# Design review: an antibody Fv against a Burkholderiales DUF3455 protein

The target was a DUF3455 domain-containing protein from Burkholderiales, possibly a single domain of it. All structures and binding effects here came from computer modeling, and none was measured.

Target sequence: MRSRFPKRPMLPAAAACVALAFCASSARADDSAGLAPPQPATPVLSTTAAGIQVYTCDYGAGHKLAWVFQHPEAMLFDAGGTLVVRHGTGPSWEAPDGSRITGKKLAEAPSARPGSIPQLLLAATPATTDAKATAGTLAGVRFVQRLDTAGGMPPEAACSTEHAIGRFPYFARYVFLK

Starting Fv: VH: QVQLQESGPGLVKPSETLSLTCTVSGFSVSRYDLHWVRQAPGKGLEWLGVIFTSGSTDYNTPFTSRLTISVDTSKNQFSLKLSSVTAADTAVYYCARADGVVIDHWGQGTLVTVSS VL: EIVLTQSPDFQSVTPKEKVTITCRASQSIGTGLHWYQQKPDQSPKLLIKHASTLVSGIPSRFSGSGSGTDFTLTINSLEAEDAATYYCQQSYDFPRTFGQGTKLEIK

In silico complex, binder last:
Amino acid sequence: MRSRFPKRPMLPAAAACVALAFCASSARADDSAGLAPPQPATPVLSTTAAGIQVYTCDYGAGHKLAWVFQHPEAMLFDAGGTLVVRHGTGPSWEAPDGSRITGKKLAEAPSARPGSIPQLLLAATPATTDAKATAGTLAGVRFVQRLDTAGGMPPEAACSTEHAIGRFPYFARYVFLK
Amino acid sequence: QVQLQESGPGLVKPSETLSLTCTVSGFSVSRYDLHWVRQAPGKGLEWLGVIFTSGSTDYNTPFTSRLTISVDTSKNQFSLKLSSVTAADTAVYYCARADGVVIDHWGQGTLVTVSS
Amino acid sequence: EIVLTQSPDFQSVTPKEKVTITCRASQSIGTGLHWYQQKPDQSPKLLIKHASTLVSGIPSRFSGSGSGTDFTLTINSLEAEDAATYYCQQSYDFPRTFGQGTKLEIK
Repeated sequence: MRSRFPKRPMLPAAAACVALAFCASSARADDSAGLAPPQPATPVLSTTAAGIQVYTCDYGAGHKLAWVFQHPEAMLFDAGGTLVVRHGTGPSWEAPDGSRITGKKLAEAPSARPGSIPQLLLAATPATTDAKATAGTLAGVRFVQRLDTAGGMPPEAACSTEHAIGRFPYFARYVFLK
Repeated sequence: QVQLQESGPGLVKPSETLSLTCTVSGFSVSRYDLHWVRQAPGKGLEWLGVIFTSGSTDYNTPFTSRLTISVDTSKNQFSLKLSSVTAADTAVYYCARADGVVIDHWGQGTLVTVSS
Repeated sequence: EIVLTQSPDFQSVTPKEKVTITCRASQSIGTGLHWYQQKPDQSPKLLIKHASTLVSGIPSRFSGSGSGTDFTLTINSLEAEDAATYYCQQSYDFPRTFGQGTKLEIK
């Protein structure tokens, strides 16, 4: 049985890649969409979301059946692909450590993708007062941005069955700021 | 040049609906949040409401039952309707544009008088 | 709702003097405060955004400071054309609210 050892004495390219990663200009997503928070704030968590926008078919303005928005249901992942936040009714965001916030819309900007839900700036407040709500990943978050949105809109055609539930897939980037 | 211009009747009778149109140029009404603000003669500024880029709205509490803000993207206009007006609604009405949370451009304003 | 209280309500000033106008919020609003100038028979004009950011085209004699609940607009060397009413306005929450205004007149 013949052992072979590869020639691996040189690793010259790895140092260049690390230097480029640290020198990469960190474009702030908050300014690209015109959705900068109303105070200086630092991004503390950036996520990608896969989820749905939930609608029901109900009578809206003008007494016509229409898709009426109810709530989001989404999973938010960090750059490594780890689920770090669940997003739901309120709107609310909750981390696995139990820290939880709710949001209130402050401003919108259109998506770059046609037929997609808008980009948002939201003010955040703690959802509960227990120790997990005040200490953890989302503790002290004051703003949330929803950016780079895709999908999530109902079809233009009116719905026809009262109380039917519509679930429309969407993607977005959520940035949490203190 | 970003410009906003209010238009509509200068005189409205009590109990009727005040209706104003804001015609804009230099930007699309679909890309900015759009506001209405008023100023009673000799008084300060009062925020009435906003229409977001999505078409959803948020109205100041005293006006939630009487105020409608809408957008016409084909004409590059947005409008205000205030129903059941009284003399207390006499004011200069301003349309305005916001970039994010900041109102950055205002129309010239139009005086609406509510009188019999 | 967030109440903004300005001080003073009125000030008669001599050109070249330094003028200070204050705005106090009923709760912390971070730097979500903006300053507007309204000259007689004109619409409001944005001067300062986010408490301290001077808007392009506004003279450098105007400055803003503060965060939280206490904010200040300063005119470092008053010019005759600065006679106007000044309003602070918060964008931290809805409804948007304005201060009651500060009227500056030239002596």

Numbering runs sequentially along each chain rather than by an antibody scheme. Binder residues are marked VH or VL, and unmarked residues belong to the target.

The starting design sat along the target strand from Lys104 to Ala109. VH Phe52 lay against Lys105, Ala107 and Glu108, while VH Asp33, VH Thr53 and VH Ser54 all hydrogen-bonded to Glu108. CDR-L3 met Lys104 and Leu106. Beside the strand, CDR-H3 and CDR-L1 reached a target loop at Gly34 and from Pro38 to Pro40.

## CDR-L3 and the surroundings of Glu108

The first mutant, VL D93E, lengthened an aspartate that formed a salt bridge with Lys104. The modeled complex suggested tighter binding than at the start, and this became the working design. The glutamate gave up the bridge and only grazed Leu106, and VH Val101 lost its packing on that leucine. These contacts did not explain the gain.

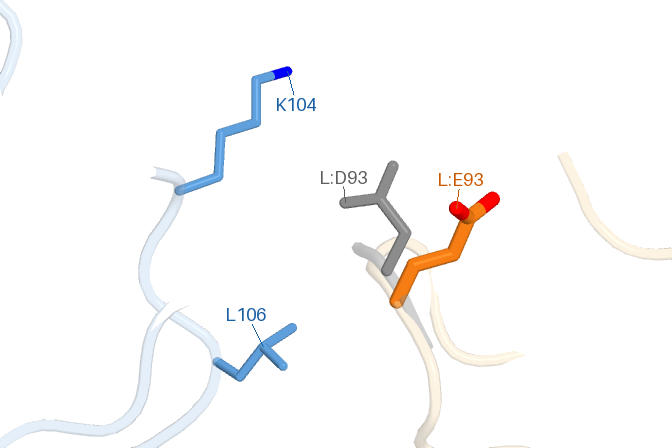
VL D93E near Lys104 and Leu106, with the old side chain gray, the new one orange and target residues blue. Each close-up shows one of several predicted models, with close polar atoms joined by dashes; only those that persist from model to model count as bonds in the text.

VH T53K replaced a threonine that packed against Glu108 and hydrogen-bonded to it through both backbone and side chain. Affinity was estimated to be far lower than that of the working design. No reliable pose emerged. Although lysine complements glutamate in charge, it was probably too long to substitute for a close-fitting hydroxyl.

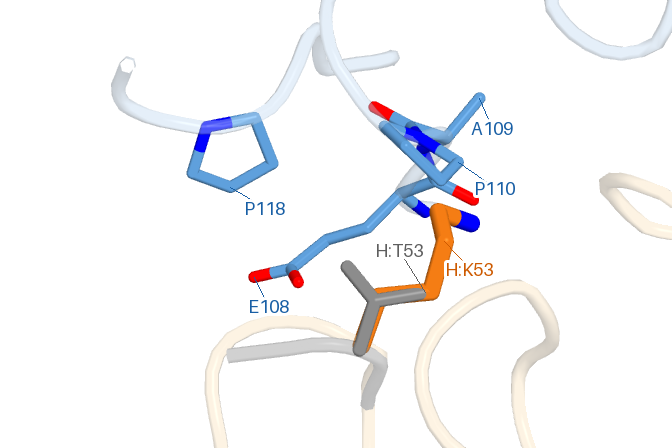
VH T53K laid onto the earlier design's pose, with Glu108, Ala109, Pro110 and Pro118.

VL Y92L exchanged a ring resting on Pro38 and Phe143 for a branched aliphatic group. Predicted binding moved in neither direction to any clear extent, and the tyrosine stayed. Leucine touched Gln39 and Phe143, while VL Thr31 lost a backbone hydrogen bond with Pro38. Either hydrophobic side chain seemed able to cover this patch.

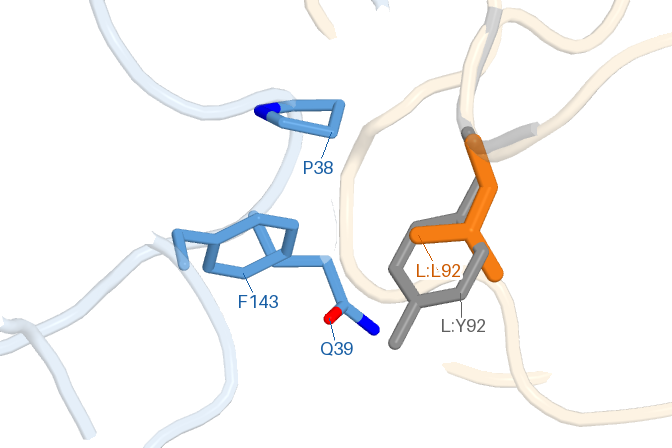
VL Y92L beside Pro38, Gln39 and Phe143.

VH S54N altered a serine whose backbone and hydroxyl both bonded to Glu108. With asparagine in place, the Fv was predicted to bind far more loosely than the working design. The complex could not be modeled with confidence. An amide can also donate hydrogen bonds, but its size and geometry presumably did not suit this site.

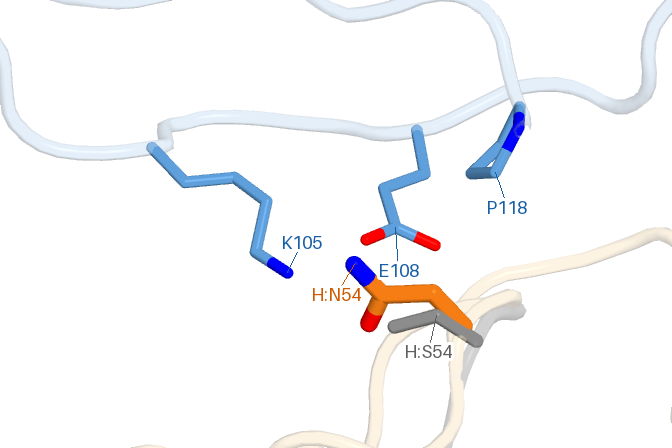
VH S54N superimposed on the earlier design's pose, near Lys105, Glu108 and Pro118.

VH D33M removed an aspartate that pressed against Glu108 and bonded to its backbone, despite their like charges. The replacement rendered the Fv a much weaker predicted binder than the working design. Methionine contacted Ala107 instead, VL Thr31 lost its backbone bond with Pro38, and VL Tyr92 came off Phe143. The aspartate's hydrogen bond apparently mattered more than any repulsion.

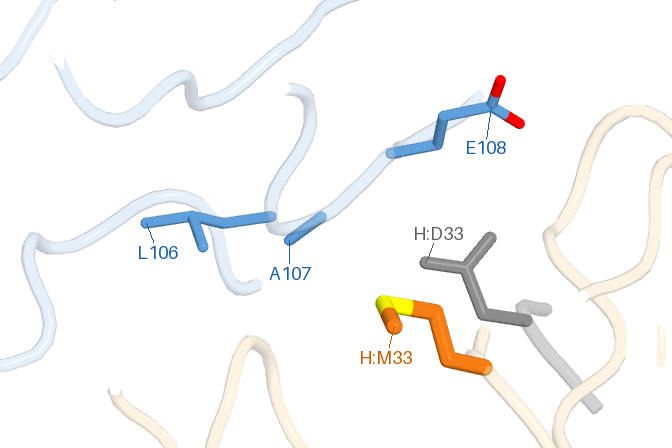
VH D33M with Leu106, Ala107 and Glu108.

## The Gly34 loop and the ends of the strand

One mutant combined VH D99Y, where aspartate had only brushed Gly34, with VL F94L, where phenylalanine had rested on Leu106. Engagement with the target was expected to intensify, and both replacements joined VL D93E in the working design. The tyrosine lay against Ala33 and Gly34, and the leucine skimmed Lys104 through Leu106. VH Asp58 gained a salt bridge with Lys104, VH Phe52 reached Leu106, and VL Tyr92 reached Arg142. Better seating along the strand may have helped, but neither replacement was tested alone.

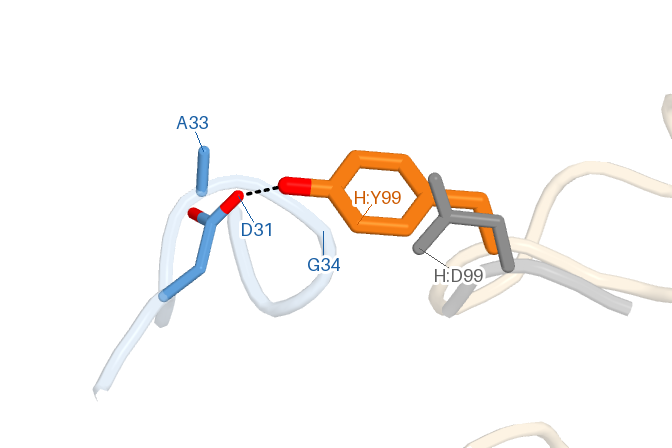
VH D99Y near Asp31, Ala33 and Gly34.

VH R31M replaced an arginine lying against Pro110. The model suggested essentially unchanged binding, so the working design kept arginine. Methionine preserved the proline contact, though VL Tyr92 no longer packed against Arg142. Pro110 probably needed only a nonpolar stretch of side chain, which both residues supplied.

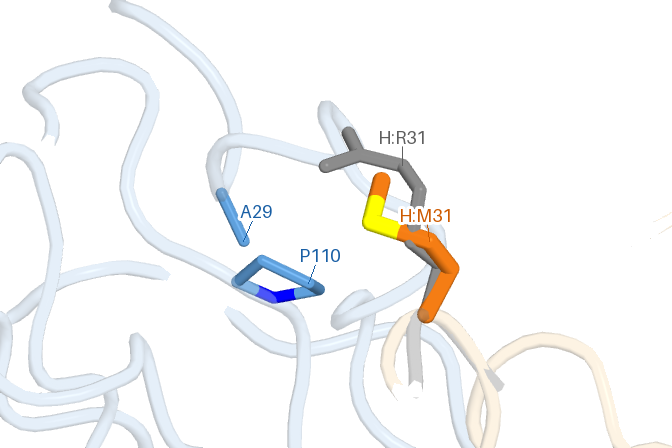
VH R31M with Ala29 and Pro110.

VH D58E lengthened the salt-bridge partner of Lys104, while VL L94F restored phenylalanine where leucine lightly touched Lys104 through Leu106. Estimated affinity fell far below that of the working design. The glutamate found no stable contact, and the phenylalanine returned to Leu106. VH Phe52 lost Leu106, and VL Tyr92 lost its Pro38 packing and a hydrogen bond to Arg142. New bonds to the target backbone from VH Tyr99, VL Thr31 and VL Arg96 did not compensate. The broken bridge, the bulkier ring or both could have been responsible.

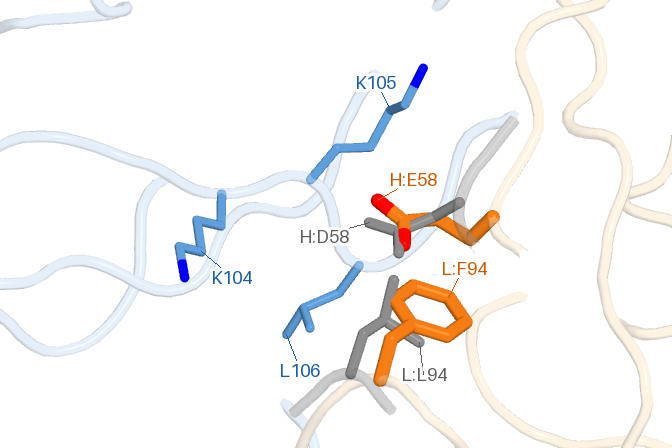
VL L94F and VH D58E alongside Lys104, Lys105 and Leu106.

## CDR-H2 and CDR-H3

VH T53S took a methyl group from the threonine that bonded to and packed against Glu108. The direction of predicted binding was downward from the working design, and threonine was retained. Serine kept both hydrogen bonds but not the packing. Elsewhere, VL Arg96 gained a bond to the Leu106 backbone and VL Tyr92 lost its Arg142 packing. The methyl therefore appeared to contribute alongside the hydroxyl.

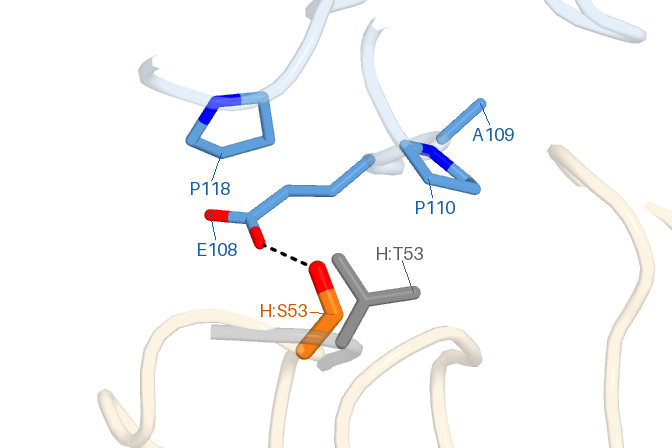
VH T53S with Glu108, Ala109, Pro110 and Pro118.

VH S54H and VH G100L together enlarged the serine bonded to Glu108 and a glycine in slight contact with Gly34 and Ala107. Once both were introduced, modeled binding was far looser than in the working design. There was no trustworthy pose to inspect, and crowding at either site was plausible.

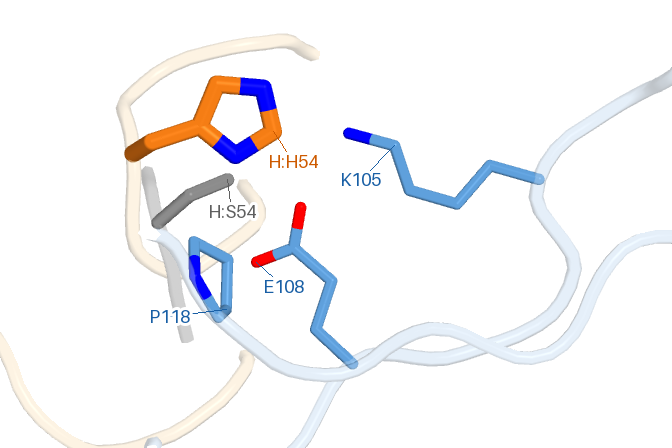
VH S54H near Lys105, Glu108 and Pro118.

VH G100F changed only that glycine next to Gly34 and Ala107. It left the Fv far less potent at binding than the working design, by prediction. Again the model settled on no dependable placement. The position may have lacked room for a large side chain, or needed glycine's backbone flexibility.

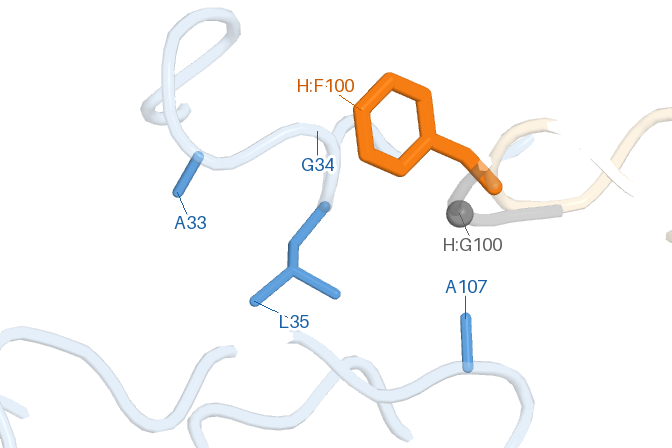
VH G100F among Ala33, Gly34, Leu35 and Ala107.

VH F52K with VH T53W replaced both the ring spanning Lys105 through Glu108 and the threonine holding Glu108. Relative to the working design, engagement was expected to fade sharply. The pose was too uncertain to assign contacts. Burying a charge and trading a small hydroxyl for an indole could each have spoiled the fit.

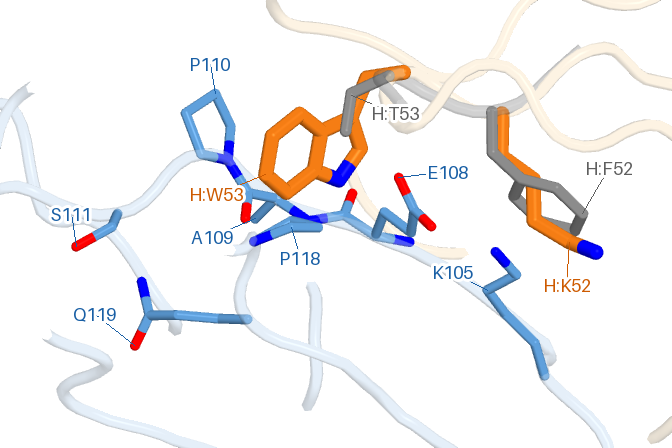
VH T53W and VH F52K laid onto the earlier design's pose, with target residues including Lys105, Glu108, Pro110 and Pro118.

VH Y99Q removed the ring that covered Ala33 and Gly34. The modeled complex suggested about the same binding as the working design, which kept tyrosine. Glutamine only grazed Gly34, and VL Tyr92 lost its packing against Arg142. The ring thus seemed dispensable, and the earlier paired gain may have owed more to removing the aspartate or to VL F94L.

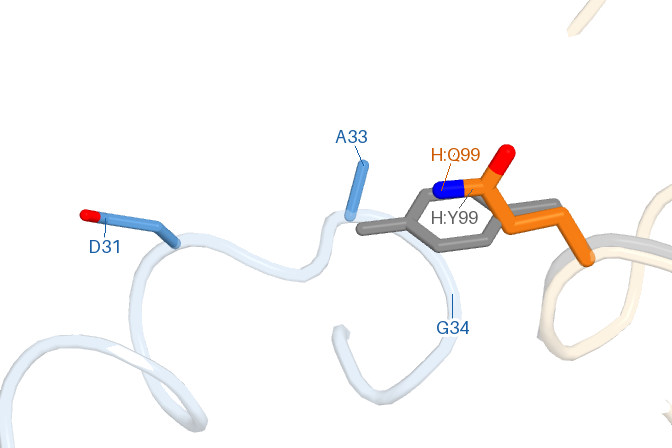
VH Y99Q beside Asp31, Ala33 and Gly34.

## The Pro38 patch and the face of the strand

VL G30L added a side chain where glycine had made marginal contact with Pro38 and Gln39. Affinity was estimated to be higher than that of the working design, and the replacement was carried forward. Leucine nestled against Pro38, Arg142 and Phe143. VL Thr31 and VL Gly32 lost their backbone bonds with Pro38, and VL Thr31 left Pro40 to pack against and hydrogen-bond with Gln39. Covering this largely nonpolar patch likely helped, perhaps together with the rearranged bonds.

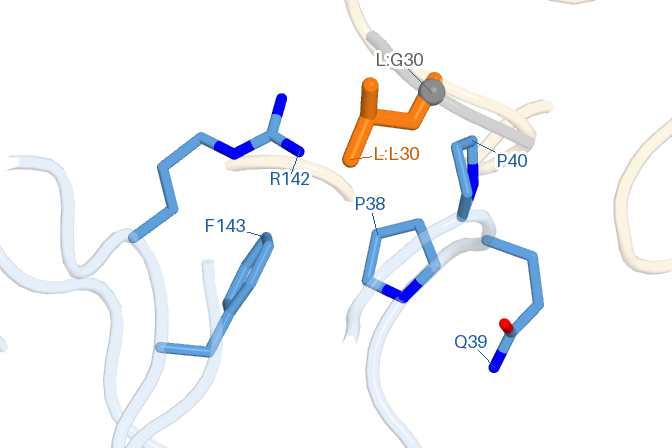
VL G30L with Pro38, Gln39, Pro40, Arg142 and Phe143.

VH F52N put a small amide in place of the ring lying along Lys105 through Glu108. Predicted binding went steeply downward from the working design. No convincing complex resulted. Asparagine, like the lysine tried earlier, probably could not supply the broad nonpolar face that covered the strand.

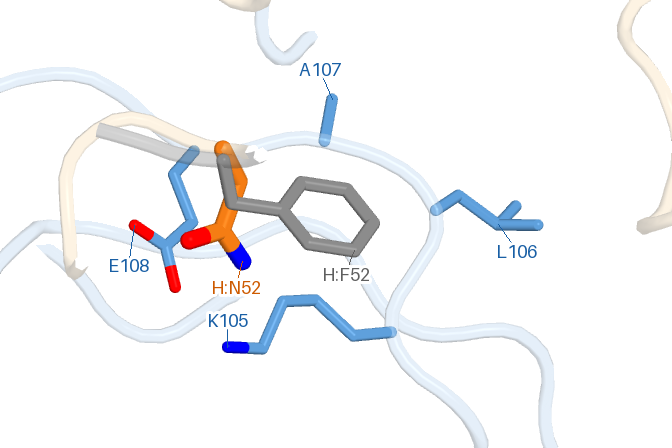
VH F52N overlaid on the earlier design's pose, with Lys105 through Glu108.

VH R31F and VL S91V replaced the arginine on Pro110 and a serine that just reached Leu106. With this pair installed, the Fv was expected to bind far more loosely than the working design. Phenylalanine still met Pro110, and valine brushed Pro38 and Leu106. VL His50 gained contacts with Pro38, and VL Arg96 bonded to the Leu106 backbone. However, VH Asp58 lost its salt bridge, VH Phe52 its Leu106 packing and VH Asp33 its Glu108 packing. The Fv may have shifted at the expense of VH, though neither replacement could be singled out.

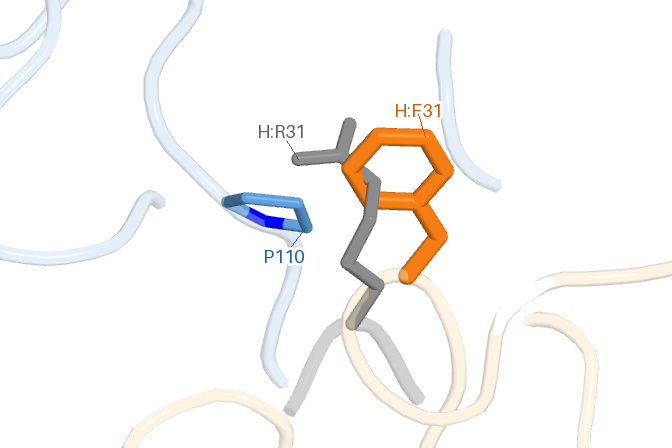
VH R31F next to Pro110.

## The whole interface

The best design carried VH D99Y with VL G30L, VL D93E and VL F94L. It was predicted to bind far better than the start, and its interface was modeled with confidence.

Final Fv: VH: QVQLQESGPGLVKPSETLSLTCTVSGFSVSRYDLHWVRQAPGKGLEWLGVIFTSGSTDYNTPFTSRLTISVDTSKNQFSLKLSSVTAADTAVYYCARAYGVVIDHWGQGTLVTVSS VL: EIVLTQSPDFQSVTPKEKVTITCRASQSILTGLHWYQQKPDQSPKLLIKHASTLVSGIPSRFSGSGSGTDFTLTINSLEAEDAATYYCQQSYELPRTFGQGTKLEIK

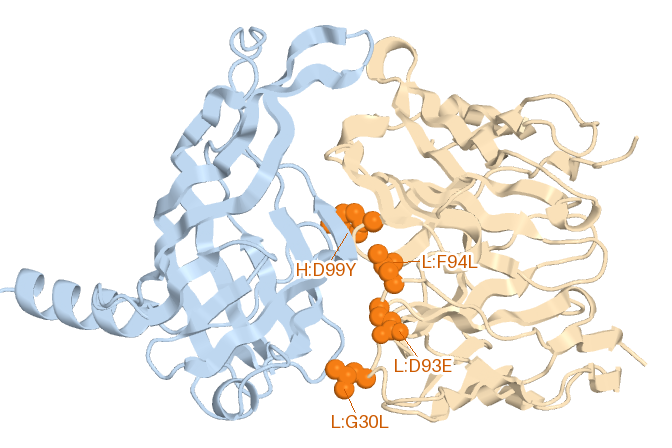
The final complex, with the target pale blue, the binder pale orange and side chains that differ from the start as orange spheres.

The predictions favored a conserved core on the target strand: a broad hydrophobic ring at VH Phe52, hydroxyl plus methyl at VH Thr53, a small hydroxyl at VH Ser54, and the bond from VH Asp33 to the Glu108 backbone. Near Lys104, they preferred the short acid of VH Asp58 combined with VL Leu94, and glutamate at VL position 93 for reasons the contacts left unclear. They also rewarded hydrophobic cover of Pro38 and Phe143 by VL Leu30.

There was some latitude at VH Arg31, VH Tyr99 and VL Tyr92, which accepted methionine, glutamine and leucine respectively. The predictions argued against enlarging the residues around Glu108, replacing VH Phe52 with a polar side chain, or adding bulk at VH Gly100.